Engineer: The target is a GFA family protein from Hyphomicrobiales, possibly a single domain of it, and the binder is a nanobody.

Target sequence: MNQHAHLEGGCQCGAVRYRLTTQPRWVGHCHCRMCQKAHGAPLVSWVAVPSNSVVFTKGLLKYYRSSEKAERGFCPECGTPIACVPASRPGEAPSIDLALATFDDPRTFAPMMHVWCDSAMPWLPINDHLPRFGQGITADDAAE

Starting nanobody: EVQLVESGGGLVQAGGSLRLSCVASGITVRTSLLAWYRQPPGNERDWVATILFKSKKYADSVKGRFTVSRDNAKNTLYLQMNSLEPEDTATYYCWDQMFQIWGQGTLVTVSS

This is the structural model for those sequences.
């Protein structure tokens, strides 16, 4: 069984390809306004991994610094938004979020939560049992 | 490779208590969305409880009687079942949301 075949993805045009070298840290739905604007969508599903867990096997992303706290990577040829690189948090290794929908098989990982639900679009009802957080995940939310 | 192994099922008298365990490998329970489901004889699987971080959710039928918890050092999920009723008789399954993986199940029989 080739478990690595489900860890690959890329942009629509094929100019940018990536592969994960480890399983995701978490997978979730973000409803924040920044994600909504960056993707032209009511939410974005993200796969979070350590930054050193992503190998770009073809091409390079172009980055836009969307705030003091984040850069957003996209394919320079076709515009597919692929990555969000948050500023390093104190005490955490650098991380990168990859858009779940840009994986070759986006069904491989099921999202575990909704974040920034205070900004969720009221015309898109959420009907799953997943935990919902009004804003981002805090250290207290993740503590034992 | 992700595996979930349930244990702790058995025969218990109504009003009694039982604690189920689900030992995980290939995932870290501290950051996983994990759930318990149960399948009564001749019926479909019903959701029982979910845990992610400090967030815990329960089906109405078990609220106040069941408690989901985890031990991060042992990488184990628990279901503490109190005030058991014959209607709680079922095979109990552990579920991992991210990889969509079931355990093999553990049978709980509650007698009158």
């Amino acid at each position: 069984m080739n478990q690595h075949a489900h860890l690959e993805g890329g942009c629509q045009c094929g100019a940018v390809r990536y592969r994960l070298t480890t399983q995701p840290r978490w997978v979730g739905h973000c409803h924040c306004r920044m994600c909504q604007k960056a993707h032209g969508a009511p939410l974005v599903s993200w796969v979070a991994v350590p930054s050193n867990s992503v190998v770009f096997t073809k091409g390079l992303l172009k980055y836009y610094r969307s705030s003091e706290k984040a850069e957003r990577g996209f394919c320079p040829e076709c515009g597919t938004p692929i990555a969000c690189v948050p500023a390093s948090r104190p005490g955490e290794a650098p991380s990168i979020d990859l858009a779940l929908a840009t994986f070759d098989d986006p069904r491989t990982f099921a999202p575990m939560m909704h974040v920034w639900c205070d900004s969720a679009m009221p015309w898109l009802p959420i009907n799953d049992h997943l935990p919902r957080f009004g804003q981002g995940i805090t250290a207290d939310d993740a503590a034992e | 490779e992700v595996q979930l192994v349930e244990s702790g099922g058995g025969l218990v008298q109504a009003g009694g208590s039982l604690r189920l365990s689900c030992v995980a490998s290939g995932i870290t329970v501290r950051t996983s969305l994990l759930a318990w489901y149960r399948q009564p004889p001749g019926n479909e699987r019903d959701w029982v409880a979910t845990i992610l971080f400090k967030s815990k959710k329960y089906a109405d039928s078990v609220k106040g009687r069941f408690t989901v918890s985890r031990d991060n050092a042992k990488n184990t999920l628990y279901l503490q079942m109190n005030s058991l009723e014959p209607e709680d008789t079922a095979t109990y399954y552990c579920w991992d949301q991210m990889f969509q993986i079931w355990g093999q199940g553990t049978l709980v029989t509650v007698s009158s």

Where is the site?

Analyst: Mostly on target loops, around Q23 to W26, R107 to M113 and H129 to F133, plus strand residue V27 and the tail around helical residues D140 to A142. Numbering is sequential along each chain, with no antibody scheme. All structures and binding effects here are computed from modelled interfaces, not measured. Each variant is compared with the parent, the best design so far.

Engineer: Take S55Y, in the nanobody's CDR2. What does it do?

Analyst: The serine only grazes target P131. The variant ranks higher and becomes the parent. Y55 packs against P131, and aromatic rings suit proline's flat face, which probably outweighs the loss of binder Q100's hydrogen bond to the target R107 backbone.

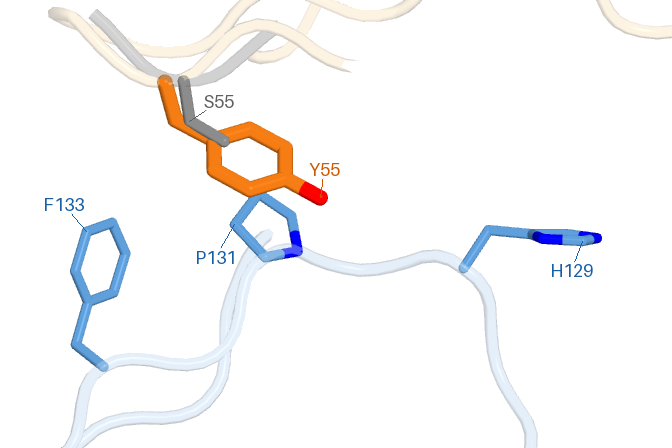
S55Y near target H129, P131 and F133, with the old side chain gray, the new one orange and target residues blue. Each close-up shows one of several predicted models, with close polar atoms joined by dashes; the discussion ignores those that don't recur across predictions.

Engineer: What about F99Q, in CDR3?

Analyst: The phenylalanine rests on target Q23 and F109. Predicted binding is weaker, so F99 stays. Glutamine finds no steady partner, and binder M98 loses target P24 and F109 while picking up W26. The ring may help seat this part of the loop.

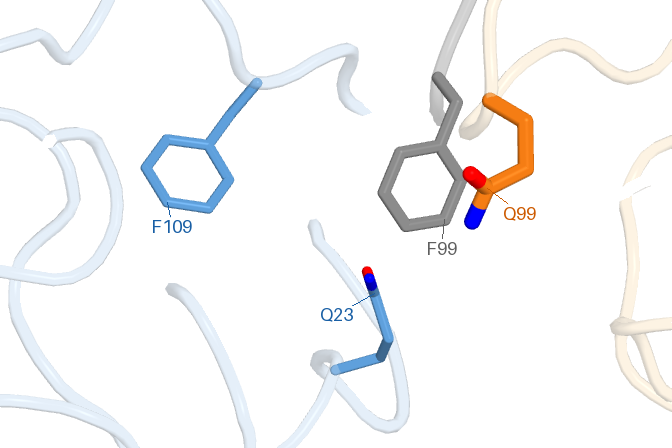
F99Q with target Q23 and F109.

Engineer: And T31V, in CDR1?

Analyst: The threonine just brushes target R25 and M112. The ranking is about level, and the parent stands. Valine brushes the same residues, so trading a hydroxyl for a methyl seems to matter little here.

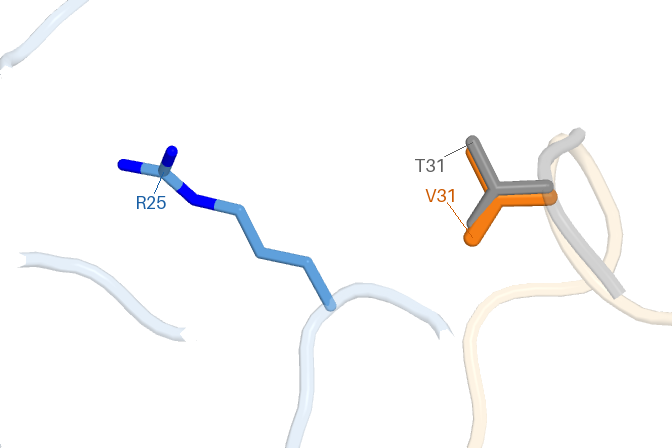
T31V beside target R25.

Engineer: How does L33A fare, also in CDR1?

Analyst: The leucine packs on target M112 and P131. This variant ranks higher and takes over as parent. Alanine keeps M112, while binder T50 now meets P131 and framework residue W47 meets target H129. Removing bulk probably lets those neighbours settle against the target. That comes despite some lost contacts at target Q23 and P24, and binder K57 nearing the like-charged target R132.

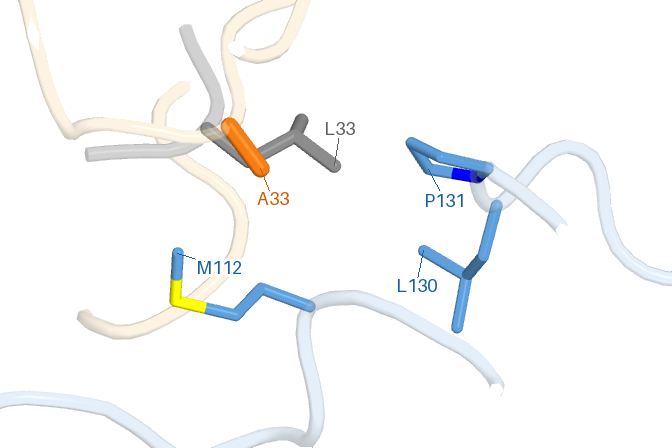
L33A with target M112, L130 and P131.

Engineer: What happens with Y55F?

Analyst: The tyrosine lies against target P131. Predicted binding is essentially unchanged, and Y55 is kept. Phenylalanine packs there too, suggesting that the hydroxyl adds little to the ring.

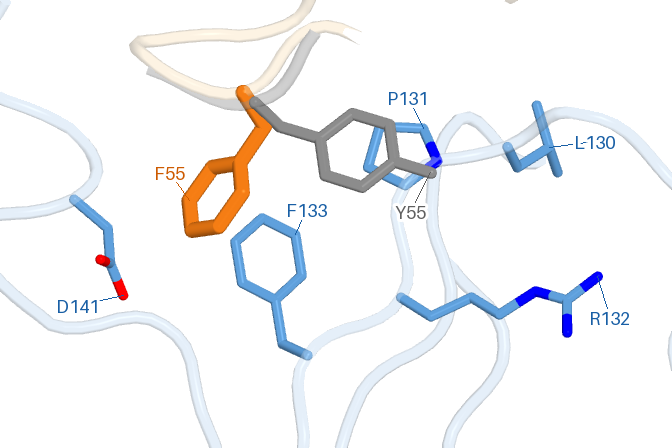
Y55F among target L130, P131, R132, F133 and D141.

Engineer: How about F53L+M98L, in CDR2 and CDR3?

Analyst: F53 contacts target D141 and A142. M98 packs on target V27, F109 and M112, with a backbone-to-backbone hydrogen bond to A110. Together the substitutions give stronger predicted binding, and both carry forward. The leucines keep those contacts, with L53 adding target W26 and L98 adding R25. Binder T50 and Q100 gain hydrogen bonds to the backbones of target H129 and T108 respectively, though binder R70 loses a salt bridge to target E144. Leucine may fit these surfaces more snugly, but neither substitution can be credited alone.

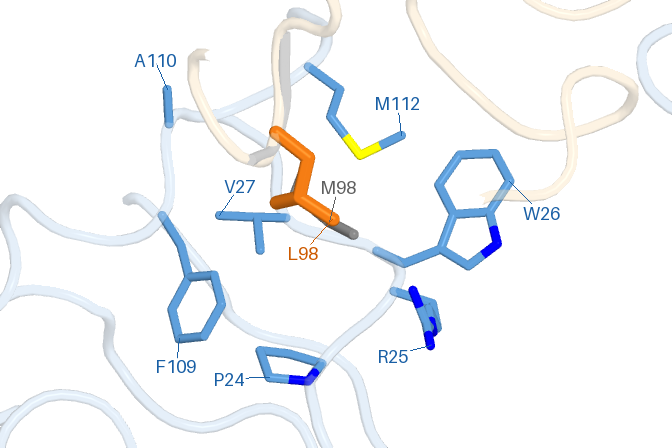
M98L amid target P24 to V27, F109, A110 and M112.

Engineer: What does G26P+T31S do in CDR1?

Analyst: G26 hardly reaches target R25, and T31 skims target W26 and M112. The pair ranks about the same, so neither is adopted. Proline has no steady contact, and serine skims the same residues as threonine. Binder R70 regains its salt bridge and K54 forms a backbone hydrogen bond with target D141, without evident net benefit.

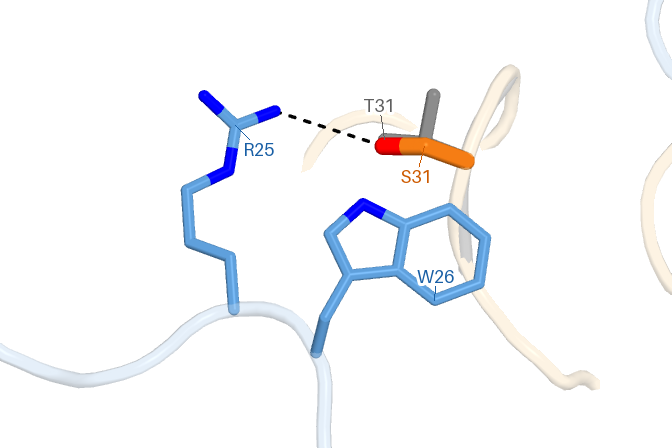
T31S next to target R25 and W26.

Engineer: And Q97M, in CDR3?

Analyst: The glutamine hydrogen-bonds to the backbone of target P111 and packs on L130. Predicted binding is much weaker, and Q97 remains. Methionine touches target M112, L130 and P131, but its side chain cannot donate that hydrogen bond. Binder L98, F99 and Q100 each lose contact as well, so the glutamine likely holds CDR3 in register.

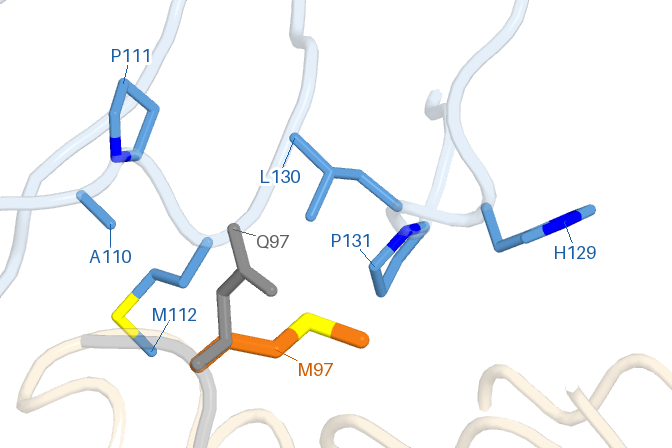
Q97M between target A110 to M112 and H129 to P131.

Engineer: What about L98R?

Analyst: The leucine packs on target R25, V27, F109 and M112, and its backbone pairs with A110. The variant ranks far lower and is dropped. Arginine keeps the pairing and adds a hydrogen bond to the R25 backbone, but loses F109. Putting a charge into this largely nonpolar patch probably costs more than the new bond returns.

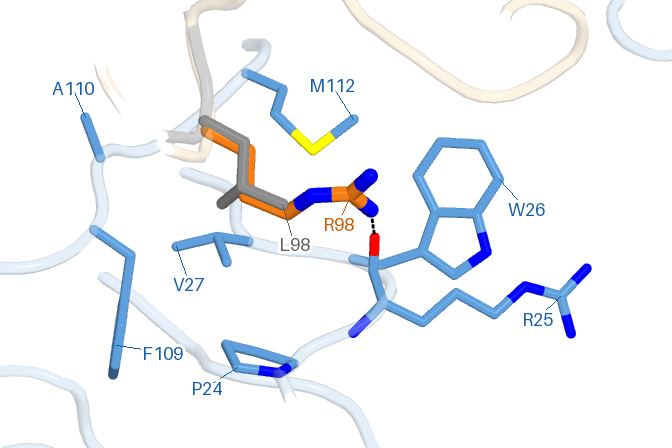
L98R with target P24 to V27, F109, A110 and M112.

Engineer: How does L53T compare?

Analyst: The leucine lies on target W26, D141 and A142. Threonine ranks lower, leaving the parent as it is. It hydrogen-bonds to the D141 backbone and keeps A142, but no longer reaches W26. Nonpolar packing appears to be worth more here than that polar contact.

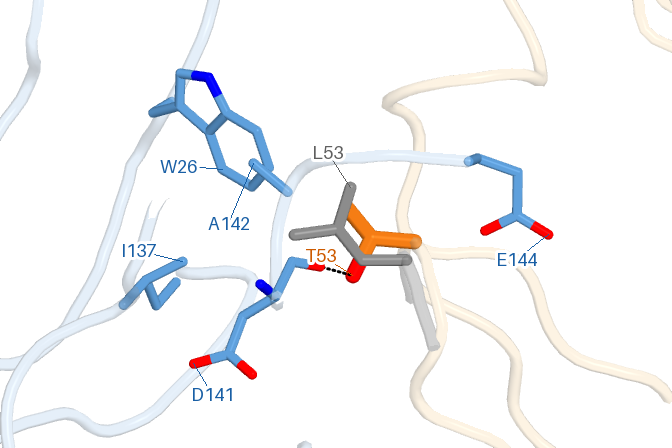
L53T near target W26, I137, D141, A142 and E144.

Engineer: And L53K?

Analyst: It replaces the same leucine, which spans target W26, D141 and A142. Predicted binding is weaker, so L53 stays. Lysine packs only on D141 and forms no salt bridge. The nearby acid apparently does not make up for the lost nonpolar packing.

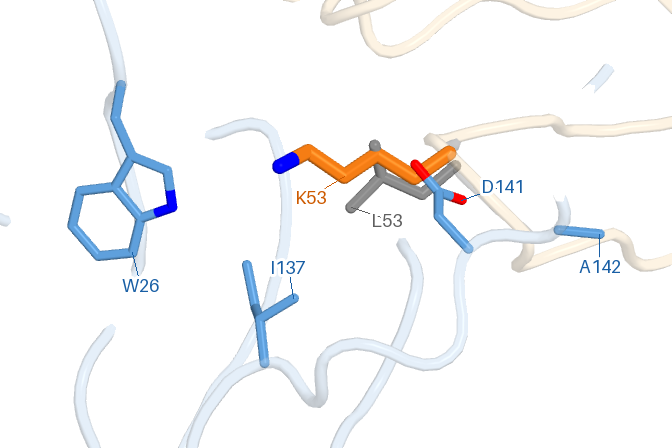
L53K near target W26, I137, D141 and A142.

Engineer: What comes of I27S+S32Y, in CDR1?

Analyst: I27 has no steady target contact, and S32 lightly touches target M112. The pair ranks much lower and is set aside. S27 also has no steady contact, while Y32 packs on M112 and hydrogen-bonds to the target P24 backbone. However, binder T50 loses its bond to H129, and L53 loses W26. The tyrosine may crowd the interface, or the isoleucine may support the loop from within; this variant cannot separate the two.

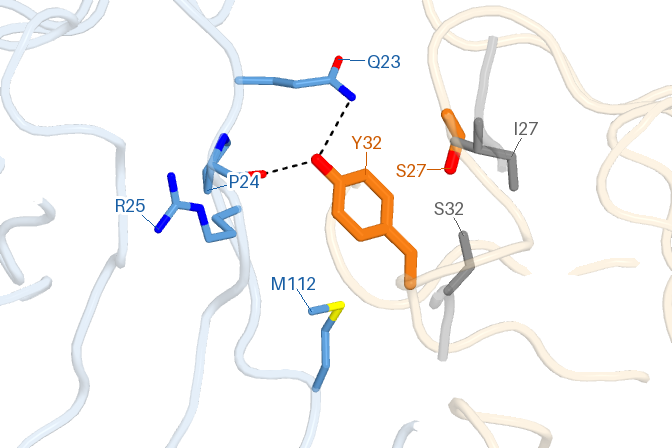
I27S+S32Y with target Q23, P24, R25 and M112.

Engineer: What does A33M do?

Analyst: The alanine sits against target M112. Predicted binding is far weaker, and A33 is retained. Methionine extends to target L130 and P131, but binder T50 loses both its hydrogen bond to H129 and its packing on P131. As with the original leucine, a larger side chain seems to take the room T50 needs.

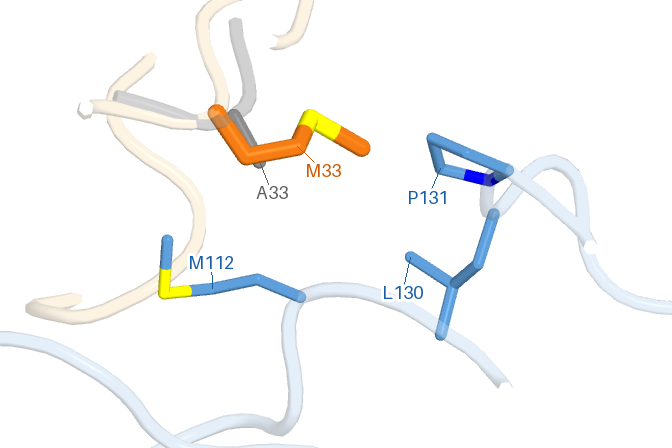
A33M with target M112, L130 and P131.

Engineer: How about L52F, in CDR2?

Analyst: The leucine contacts target W26, M113 and P131. There is no real change in rank, so the parent keeps L52. Phenylalanine additionally reaches target M112, F133 and I137, while binder L53 loses W26. That loss may offset the wider packing.

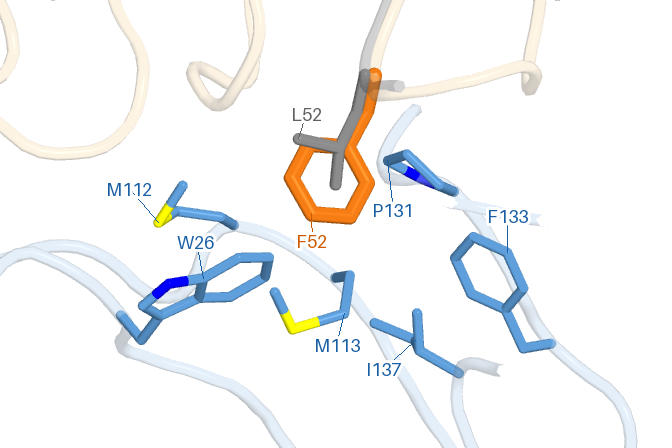
L52F among target W26, M112, M113, P131, F133 and I137.

Engineer: And L98A?

Analyst: The leucine covers target R25, V27, F109 and M112, with its backbone bonded to A110. Alanine ranks far lower and is not kept. The backbone bond survives, but the side chain reaches only M112, and binder T50 and Q100 lose their hydrogen bonds to H129 and T108. Leaving the patch underfilled probably loosens the wider interface.

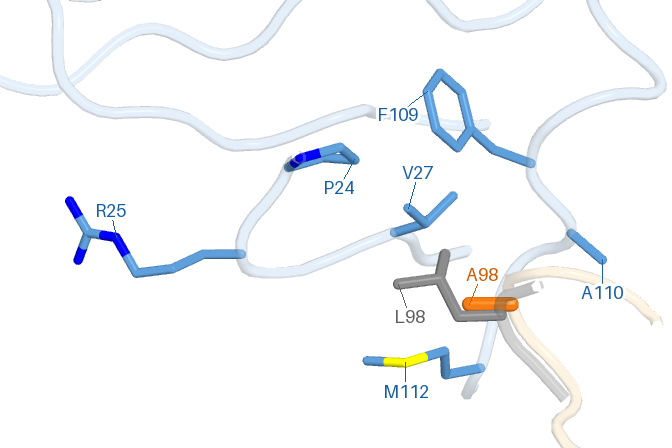
L98A with target P24, R25, V27, F109, A110 and M112.

Engineer: What happens with I27P+Y55V?

Analyst: I27 lacks a steady target contact, and in this parent Y55 packs on target P131 and F133. Predicted binding is much weaker, so both residues stay. P27 makes no steady contact either, and V55 still touches P131 and F133. Binder T31 and K57 gain hydrogen bonds, but T50 loses H129 and P131, and L98 loses R25. Proline could distort CDR1, or valine could be a poor stand-in for a ring; the cause is unresolved.

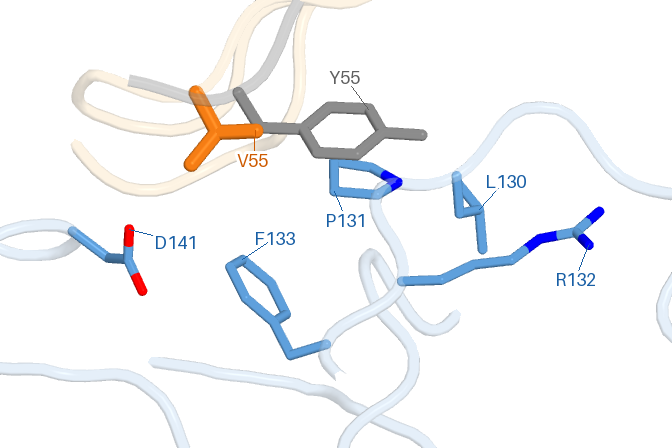
Y55V among target L130, P131, R132, F133 and D141.

Engineer: What about L98V?

Analyst: Again the leucine packs on target R25, V27, F109 and M112 and pairs with the A110 backbone. Valine ranks lower, and L98 stays. It keeps all of these but R25, and binder T50 loses its bond to H129. The penalty is milder than with alanine, consistent with a patch that needs enough nonpolar bulk.

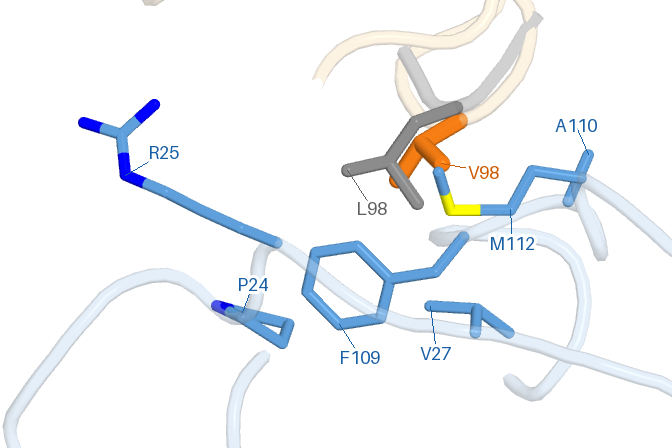
L98V with target P24, R25, V27, F109, A110 and M112.

Engineer: Which design is best overall?

Analyst: The one carrying L33A+F53L+S55Y+M98L. It ranks far higher than the start, and its predicted interface is confident.

Final nanobody: EVQLVESGGGLVQAGGSLRLSCVASGITVRTSALAWYRQPPGNERDWVATILLKYKKYADSVKGRFTVSRDNAKNTLYLQMNSLEPEDTATYYCWDQLFQIWGQGTLVTVSS

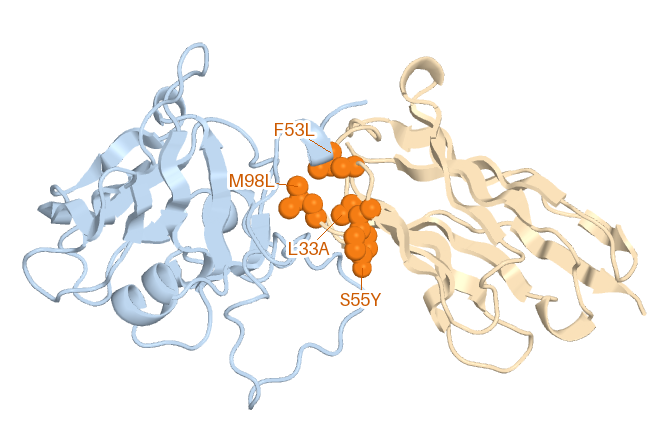
The final complex, with the target pale blue, the binder pale orange and side chains that differ from the start as orange spheres.

Engineer: So what does this target want from a binder?

Analyst: The predictions favor nonpolar packing anchored by hydrogen bonds to the target backbone. In CDR3, that means glutamine at 97 for target P111, leucine at 98 for the V27, F109 and M112 patch, and phenylalanine at 99 against F109. In CDR2, they favor leucine at 53 against target W26 and A142 and an aromatic ring at 55 against P131, while 52 accepts leucine or phenylalanine. Binder position 33 does best small, apparently leaving T50 and W47 room to meet target H129.

They disfavor bulk at 33, losing the amide at 97 or the ring at 99, polar or charged residues at 53, and a charged or smaller residue at 98. Position 31 tolerates small substitutions, whereas I27 deserves caution, since both pairs that replace it rank far lower. An added contact is no guarantee of stronger predicted binding, particularly when neighbours lose theirs.